# Design review: a minibinder against thioredoxin

The starting design is a 63-residue minibinder that lays a strand and a helix against a thioredoxin from candidate division KSB1. All structures and binding effects here are computed predictions, not experimental findings.

Target sequence: MAKQIEITDANFEEEVINSEIPVIIDFWAVWCGPCKMIAPIMEEFAEEYEGKIKIGKVDVDHNPNIAVKFGIRSIPTVLYFEANRRL

Starting binder: PPSLLENLRIYVLPPKGGPKIIEEAGEVEAPPELFSEDLSEEEIRRILRENIDAVFEEYLRRQ

Modelled complex:
């Protein structure tokens, strides 16, 4: 059963960097009204894109290292990460 | 109002077995004018799906 994955400072390397498939991350926070409109859509996408794209979320208040690393200045922000297949 | 598509960026993950350095492709960012008006949930879903499908189809072509 596909679910949106909670991505954290602790698991970012395993869930995103080492992912065999592309990863889409929804950056959010509890105080963000517009984020509430996106959240159910991303949960739908987790099931719709199962096996093709990993759908994750990052709480920017609790995971500041990821937020700083990617320069998250506003939310909602959606980032797409794809595997590099260069040989 | 914030543009949802302004923040859709493509990051290229490192090659397997190579240095683990994330590279930003920087080739495509969604234009912010797509959110110049109030959007319904249905419109947001459609825009997100279209952009995700587009980048995923390009990813498949590079496989």
């Amino acid at each position: 059963m596909a679910k949106q994955i909670e991505i954290t400072d602790a698991n970012f390397e395993e869930e995103v960097i080492n992912s065999e498939i592309p990863v889409i991350i929804d950056f959010w926070a509890v105080w963000c009204g517009p984020c509430k409109m996106i959240a159910p859509i991303m949960e739908e996408f987790a099931e719709e894109y199962e096996g093709k794209i990993k759908i994750g979320k990052v709480d920017v208040d609790h995971n500041p290292n990821i937020a700083v690393k990617f320069g998250i200045r506003s939310i909602p922000t959606v980032l797409y990460f794809e595997a590099n297949r260069r040989l | 109002p914030p543009s949802l598509l302004e923040n859709l960026r493509i990051y290229v993950l490192p090659p397997k077995g190579g240095p683990k350095i994330i590279e930003e492709a920087g080739e495509v960012e969604a234009p912010p004018e797509l959110f110049s008006e109030d959007l319904s949930e249905e419109e947001i879903r459609r825009i997100l799906r279209e952009n995700i499908d587009a980048v995923f189809e390009e990813y498949l072509r590079r496989q």

The binder's strand, L8 to V12, pairs backbone to backbone with target Y80 and E82, and binder L13 rests against target V16, I17 and F81. The helix covers a hydrophobic face that includes target I41 and F45, while its R45, R49 and R62 form salt bridges to target E44, E48 and E82, respectively. Each step mutates the running best, initially this design.

## The strand and the middle of the helix

Step 1 makes L8→I, Y11→H and L48→I, and the variant is predicted to bind about the same. In a shifted pose, I8 and H11 only graze the target, where Y11 had backbone bonds to target Y80 and E82. Binder I48 keeps target F45 and adds M42, so the helix may offset the strand's losses. The starting design stays.

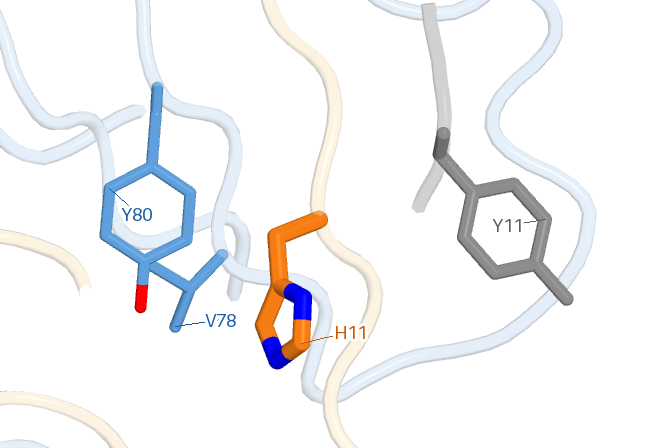
Y11→H beside target V78 and Y80, with the old binder laid onto the new pose, the old side chain gray, the new one orange and target residues blue. These views use one predicted model apiece and draw its polar contacts as dashes; the text goes by what most predictions agree on, which may be fewer bonds.

Step 2 makes L48→V and R49→F. Judged against the running best, the modelled hold is far looser. Both original residues lie against target F45, and R49 also pairs with target E48. The variant has no reliable pose, so lost packing and lost charge pairing are only plausible causes.

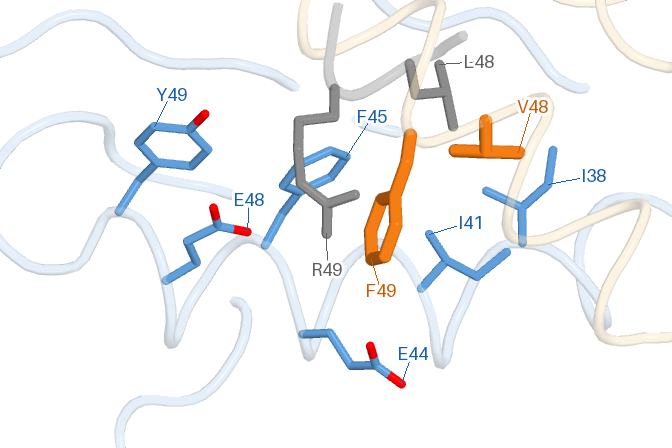
L48→V and R49→F with target I41, E44, F45, E48 and Y49.

With I22→V and V55→A, step 3 is predicted to perform on par with the running best and is not kept. The pose moves, and V22 gives up the contacts I22 had with target F12, I17 and F70. Binder A55 still meets target Y80. The contacts do not explain why this costs so little.

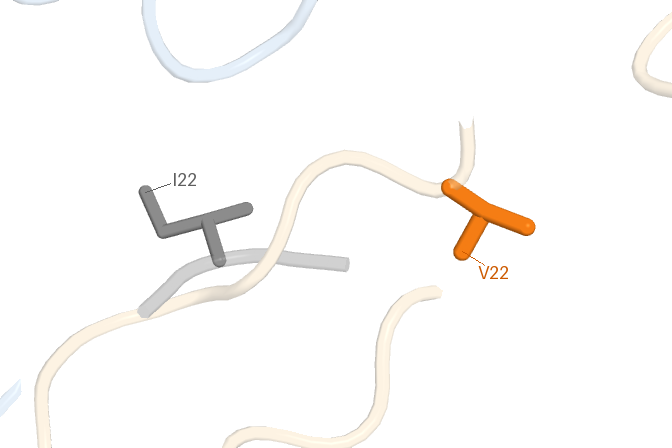
I22→V, with the old binder laid onto the new pose and no target residue close enough to draw.

Step 4 pairs L13→R with R45→V, and the predicted effect is unfavorable. One mutation puts a charge where leucine met hydrophobic target V16, I17 and F81, and the other removes the partner of target E44. Either could be responsible, as no dependable pose emerges.

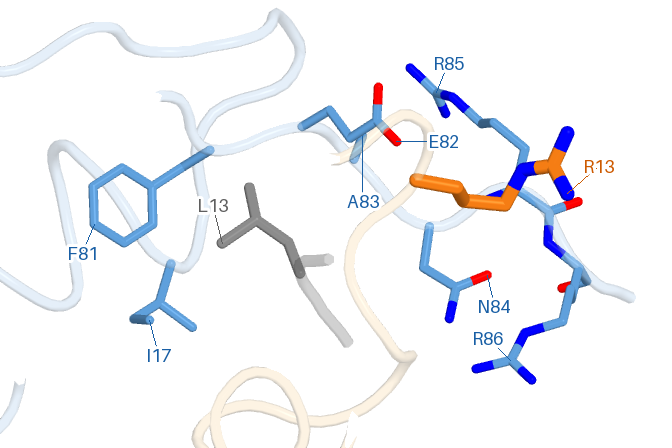
L13→R laid onto the earlier pose, near target I17, F81 and E82.

Step 5 tries L8→I and V12→I, and predicted binding comes out about the same, so neither is kept. Position 8 moves from target V78 to I17 and F81, and position 12 from target N84 to L79. Such different partners suggest that the strand has more than one comparable way to sit.

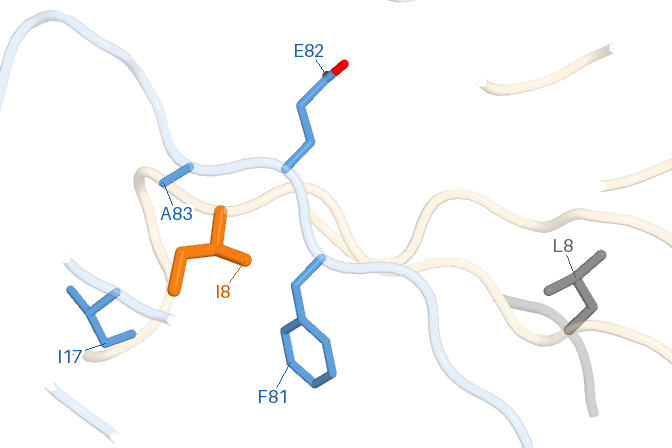
L8→I near target I17, F81, E82 and A83, with the old binder laid onto the new pose.

Step 6 combines L13→I, R49→Y and Y59→R, and the computed hold is far looser than the running best's. The original residues supply packing on target F81, the bridge to target E48 and a hydrogen bond to target R85, respectively. The variant cannot be placed with confidence, and no single mutation can be blamed.

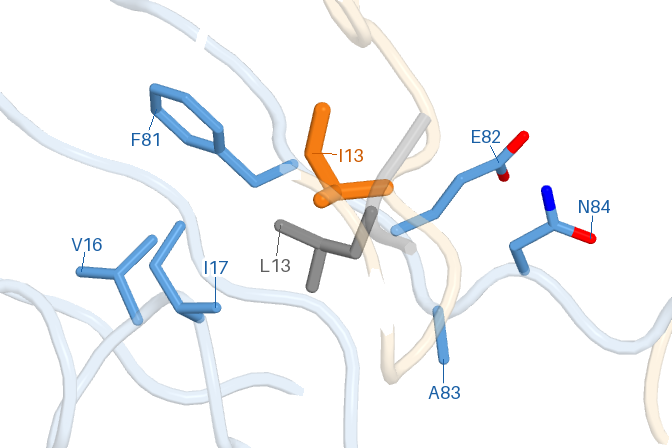
L13→I laid onto the earlier pose, near target V16, I17 and F81.

## The loops and the start of the strand

Step 7, L39→V, is expected to perform on par with the running best. Either side chain only brushes target M37, which fits a peripheral position. The starting design remains the running best.

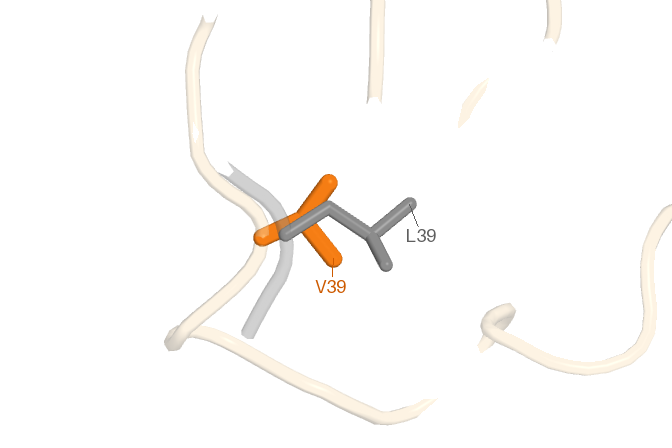
L39→V, with no target residue close enough to draw.

Step 8 makes L8→G, A25→K and E29→Q, and the predicted effect is favorable. As the pose shifts, position 8 trades packing on target V78 for a backbone hydrogen bond with target Y80, and binder I10 gains one with target V78. Binder I52 and V55 pick up target I53 and P22. Positions 25 and 29 make no lasting contact before or after. Glycine's flexibility may let the strand pair differently, though its contribution is not isolated. All three mutations carry forward.

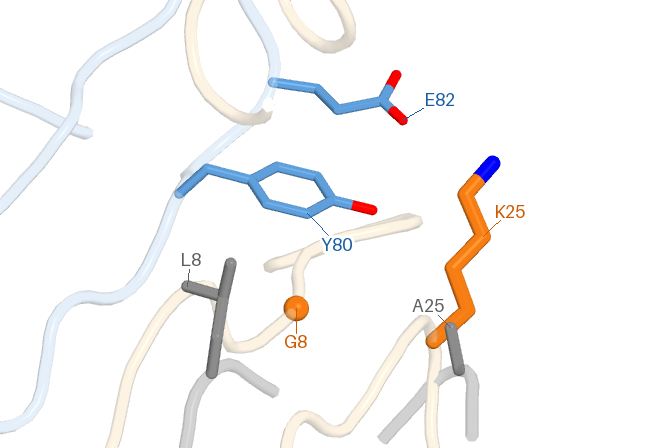
L8→G and A25→K with target Y80 and E82, the old binder laid onto the new pose.

Step 9 adds N7→Q and I47→T, and this variant is predicted to bind better. Position 7 leaves target F81 to skim N84 and R86, while position 47 has no stable contact either way. In the new pose, binder L4 gains target F12 and K69, and binder R9 bonds to the backbone of target E82 as I10 loses its bond to target V78. The gain may come from this reseating. Both mutations are kept.

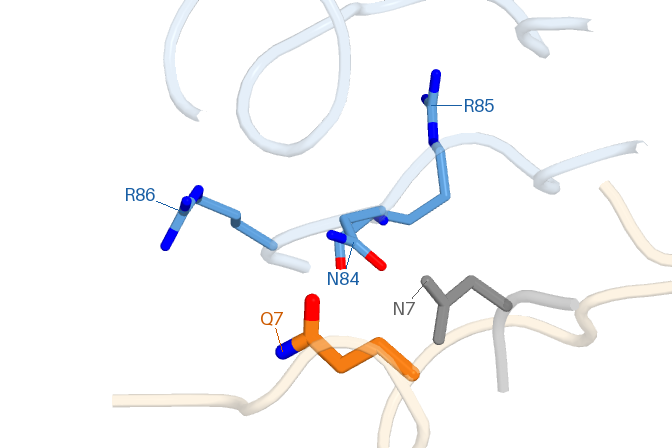
N7→Q near target N84, R85 and R86, with the old binder laid onto the new pose.

## The N-terminal loop and the end of the helix

Step 10 makes L4→K, E27→K and Y59→M. Beside the running best, the modelled hold is far looser. Binder L4 had been nestled among target F12, I17, K69 and F70, a largely hydrophobic patch that probably suits lysine poorly. Binder E27 made only glancing contact, and Y59 lay against target P22, E82 and A83. No trustworthy pose shows what replaces these contacts.

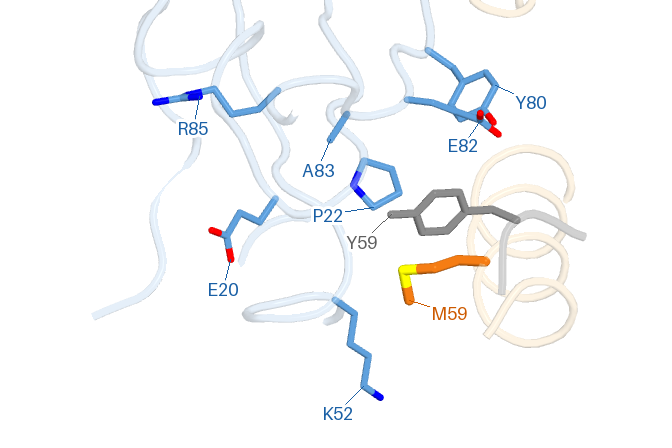
Y59→M with target P22, Y80, E82 and A83.

Step 11, with L4→K, G26→K and Y59→R, is predicted to perform worse than the running best. K4 keeps only I17 of the target patch and hydrogen bonds to target N18. K26 makes no steady contact, and binder V28 loses its backbone bond to target F70. Binder R59 and R9 both gain salt bridges to target E82, which apparently do not repay the losses.

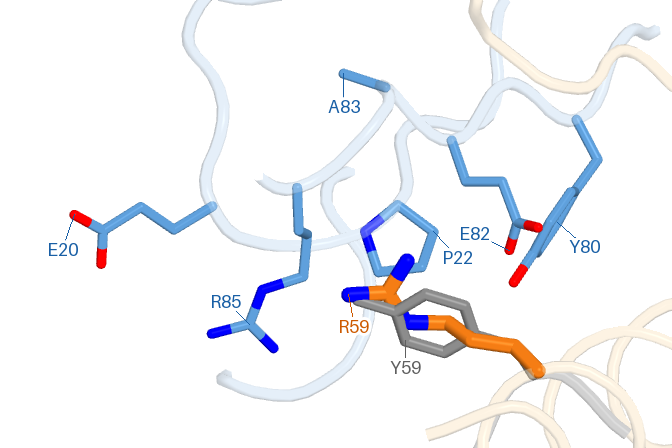
Y59→R with target E20, P22, E82 and R85.

## The strand's center and the connecting loop

Step 12 is Y11→R alone, and its predicted effect is strongly unfavorable. Y11 packs against target Y80 and bonds to its backbone, whereas R11 hardly reaches it. The pose shifts, separating binder R9 from target E82 and binder L4 from target F12. Histidine is tolerated in step 1, so a ring may matter here, although that variant has other mutations and a different pose.

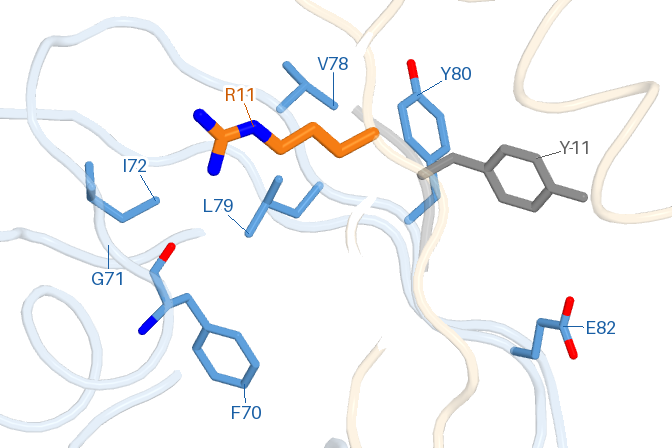
Y11→R with target F70, V78, L79, Y80 and E82.

Step 13 makes E37→D, which is predicted to bind better and becomes the running best. Neither acid holds a contact with the target. Elsewhere, binder R9 gains a salt bridge to target E82 and I10 meets target F70, while binder V28 loses its backbone bond to that residue. The effect seems indirect, and the contacts do not show how it arises.

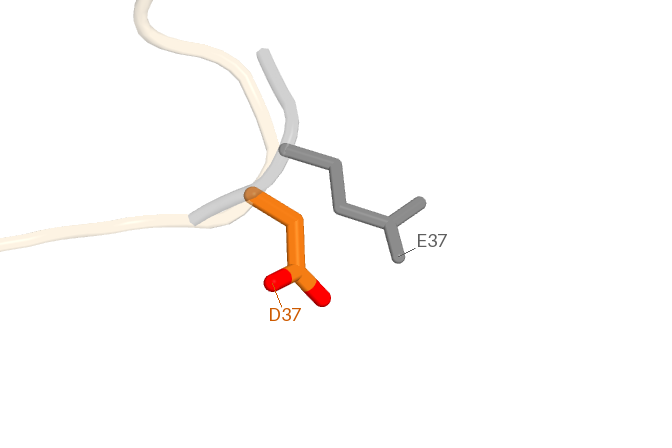
E37→D, with no target residue near enough to draw.

## The helix beside target Y80 and E82

Step 14 tests V55→A by itself, and the modelled hold is looser than the running best's. Alanine still touches target Y80 but probably covers less of the ring, and new polar contacts from binder R49 and Y59 do not make up for it. The same mutation accompanies I22→V without net loss in step 3, so its cost appears to depend on context.

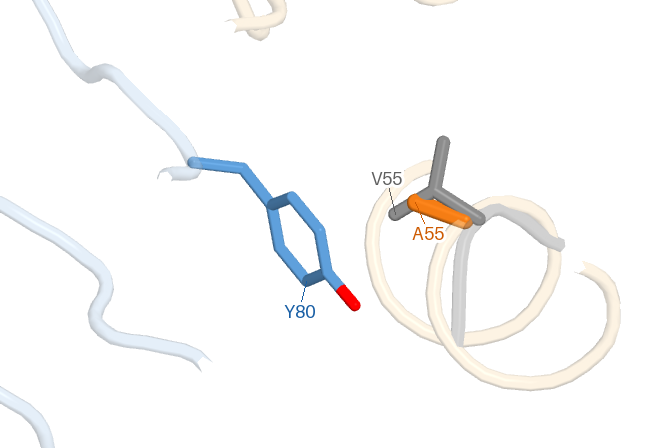
V55→A beside target Y80.

In step 15, R62→V is predicted to perform far worse than the running best. Valine cannot keep the salt bridge to target E82 and finds no other steady partner. The pose shifts, and binder L4 loses target F12, K69 and F70, suggesting that the bridge helps position the whole binder.

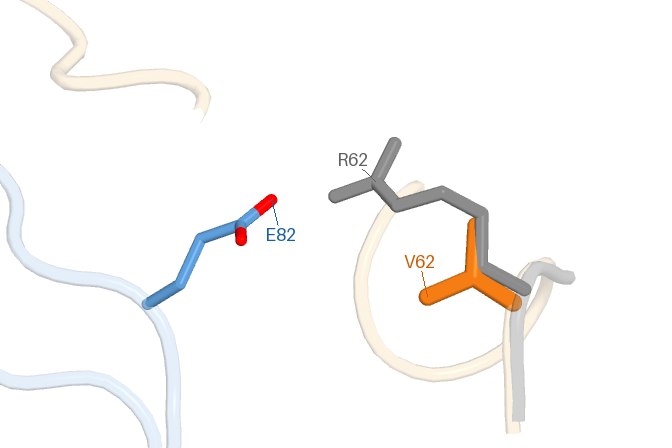
R62→V beside target E82.

Step 16 combines L5→F, V55→A and E57→A, and the computed effect is strongly unfavorable. Positions 5 and 57 have no regular target partner before or after, A55 stays on target Y80, and binder L13 gains target L79. Step 14 suggests that V55→A contributes, but the contacts leave the size of the loss unexplained.

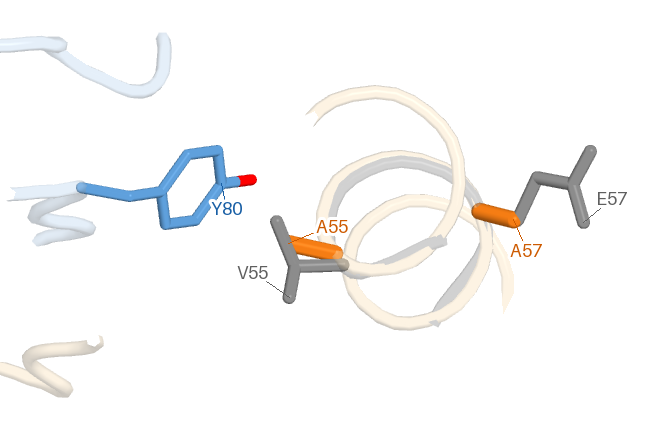
V55→A and E57→A with target Y80.

## The whole interface

The overall best is the design from step 13, carrying N7→Q, L8→G, A25→K, E29→Q, E37→D and I47→T. It is predicted to bind far better than the start, with a confidently modelled interface.

Final binder: PPSLLEQGRIYVLPPKGGPKIIEEKGEVQAPPELFSDDLSEEEIRRTLRENIDAVFEEYLRRQ

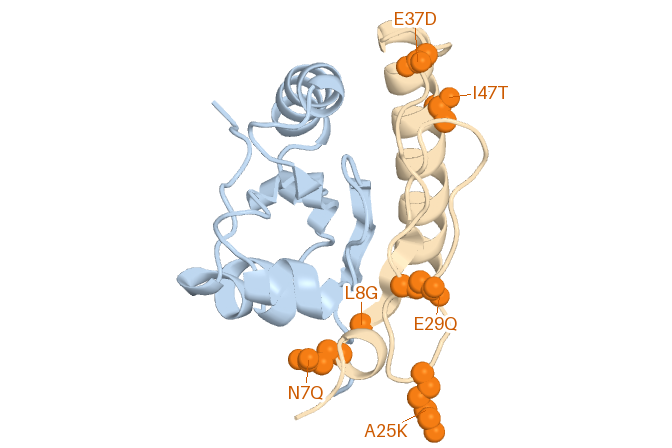
The final complex, with the target pale blue, the binder pale orange and side chains that differ from the start as orange spheres.

The predictions favor backbone pairing from binder Q7, R9, Y11 and L13 to target N84, E82, Y80 and V78. Around it they favor hydrophobic side chains, with binder L4 on target F12 and F70, and binder I10 on target F70 and F81. On the helix, L48, I52, V55, F56 and Y59 cover target F45, I24, Y80 and P22, while arginines 45, 49 and 62 meet the target's glutamates.

Single mutations give the clearest support for keeping the binder's aromatic Y11, branched V55 and positive R62. Charges at positions 4 and 13, and replacements of R45, R49 or Y59, also look worth avoiding, though they appear only in combinations. The predicted gains come from changes at the start of the strand and at positions off the interface, with the helix's contact residues left intact.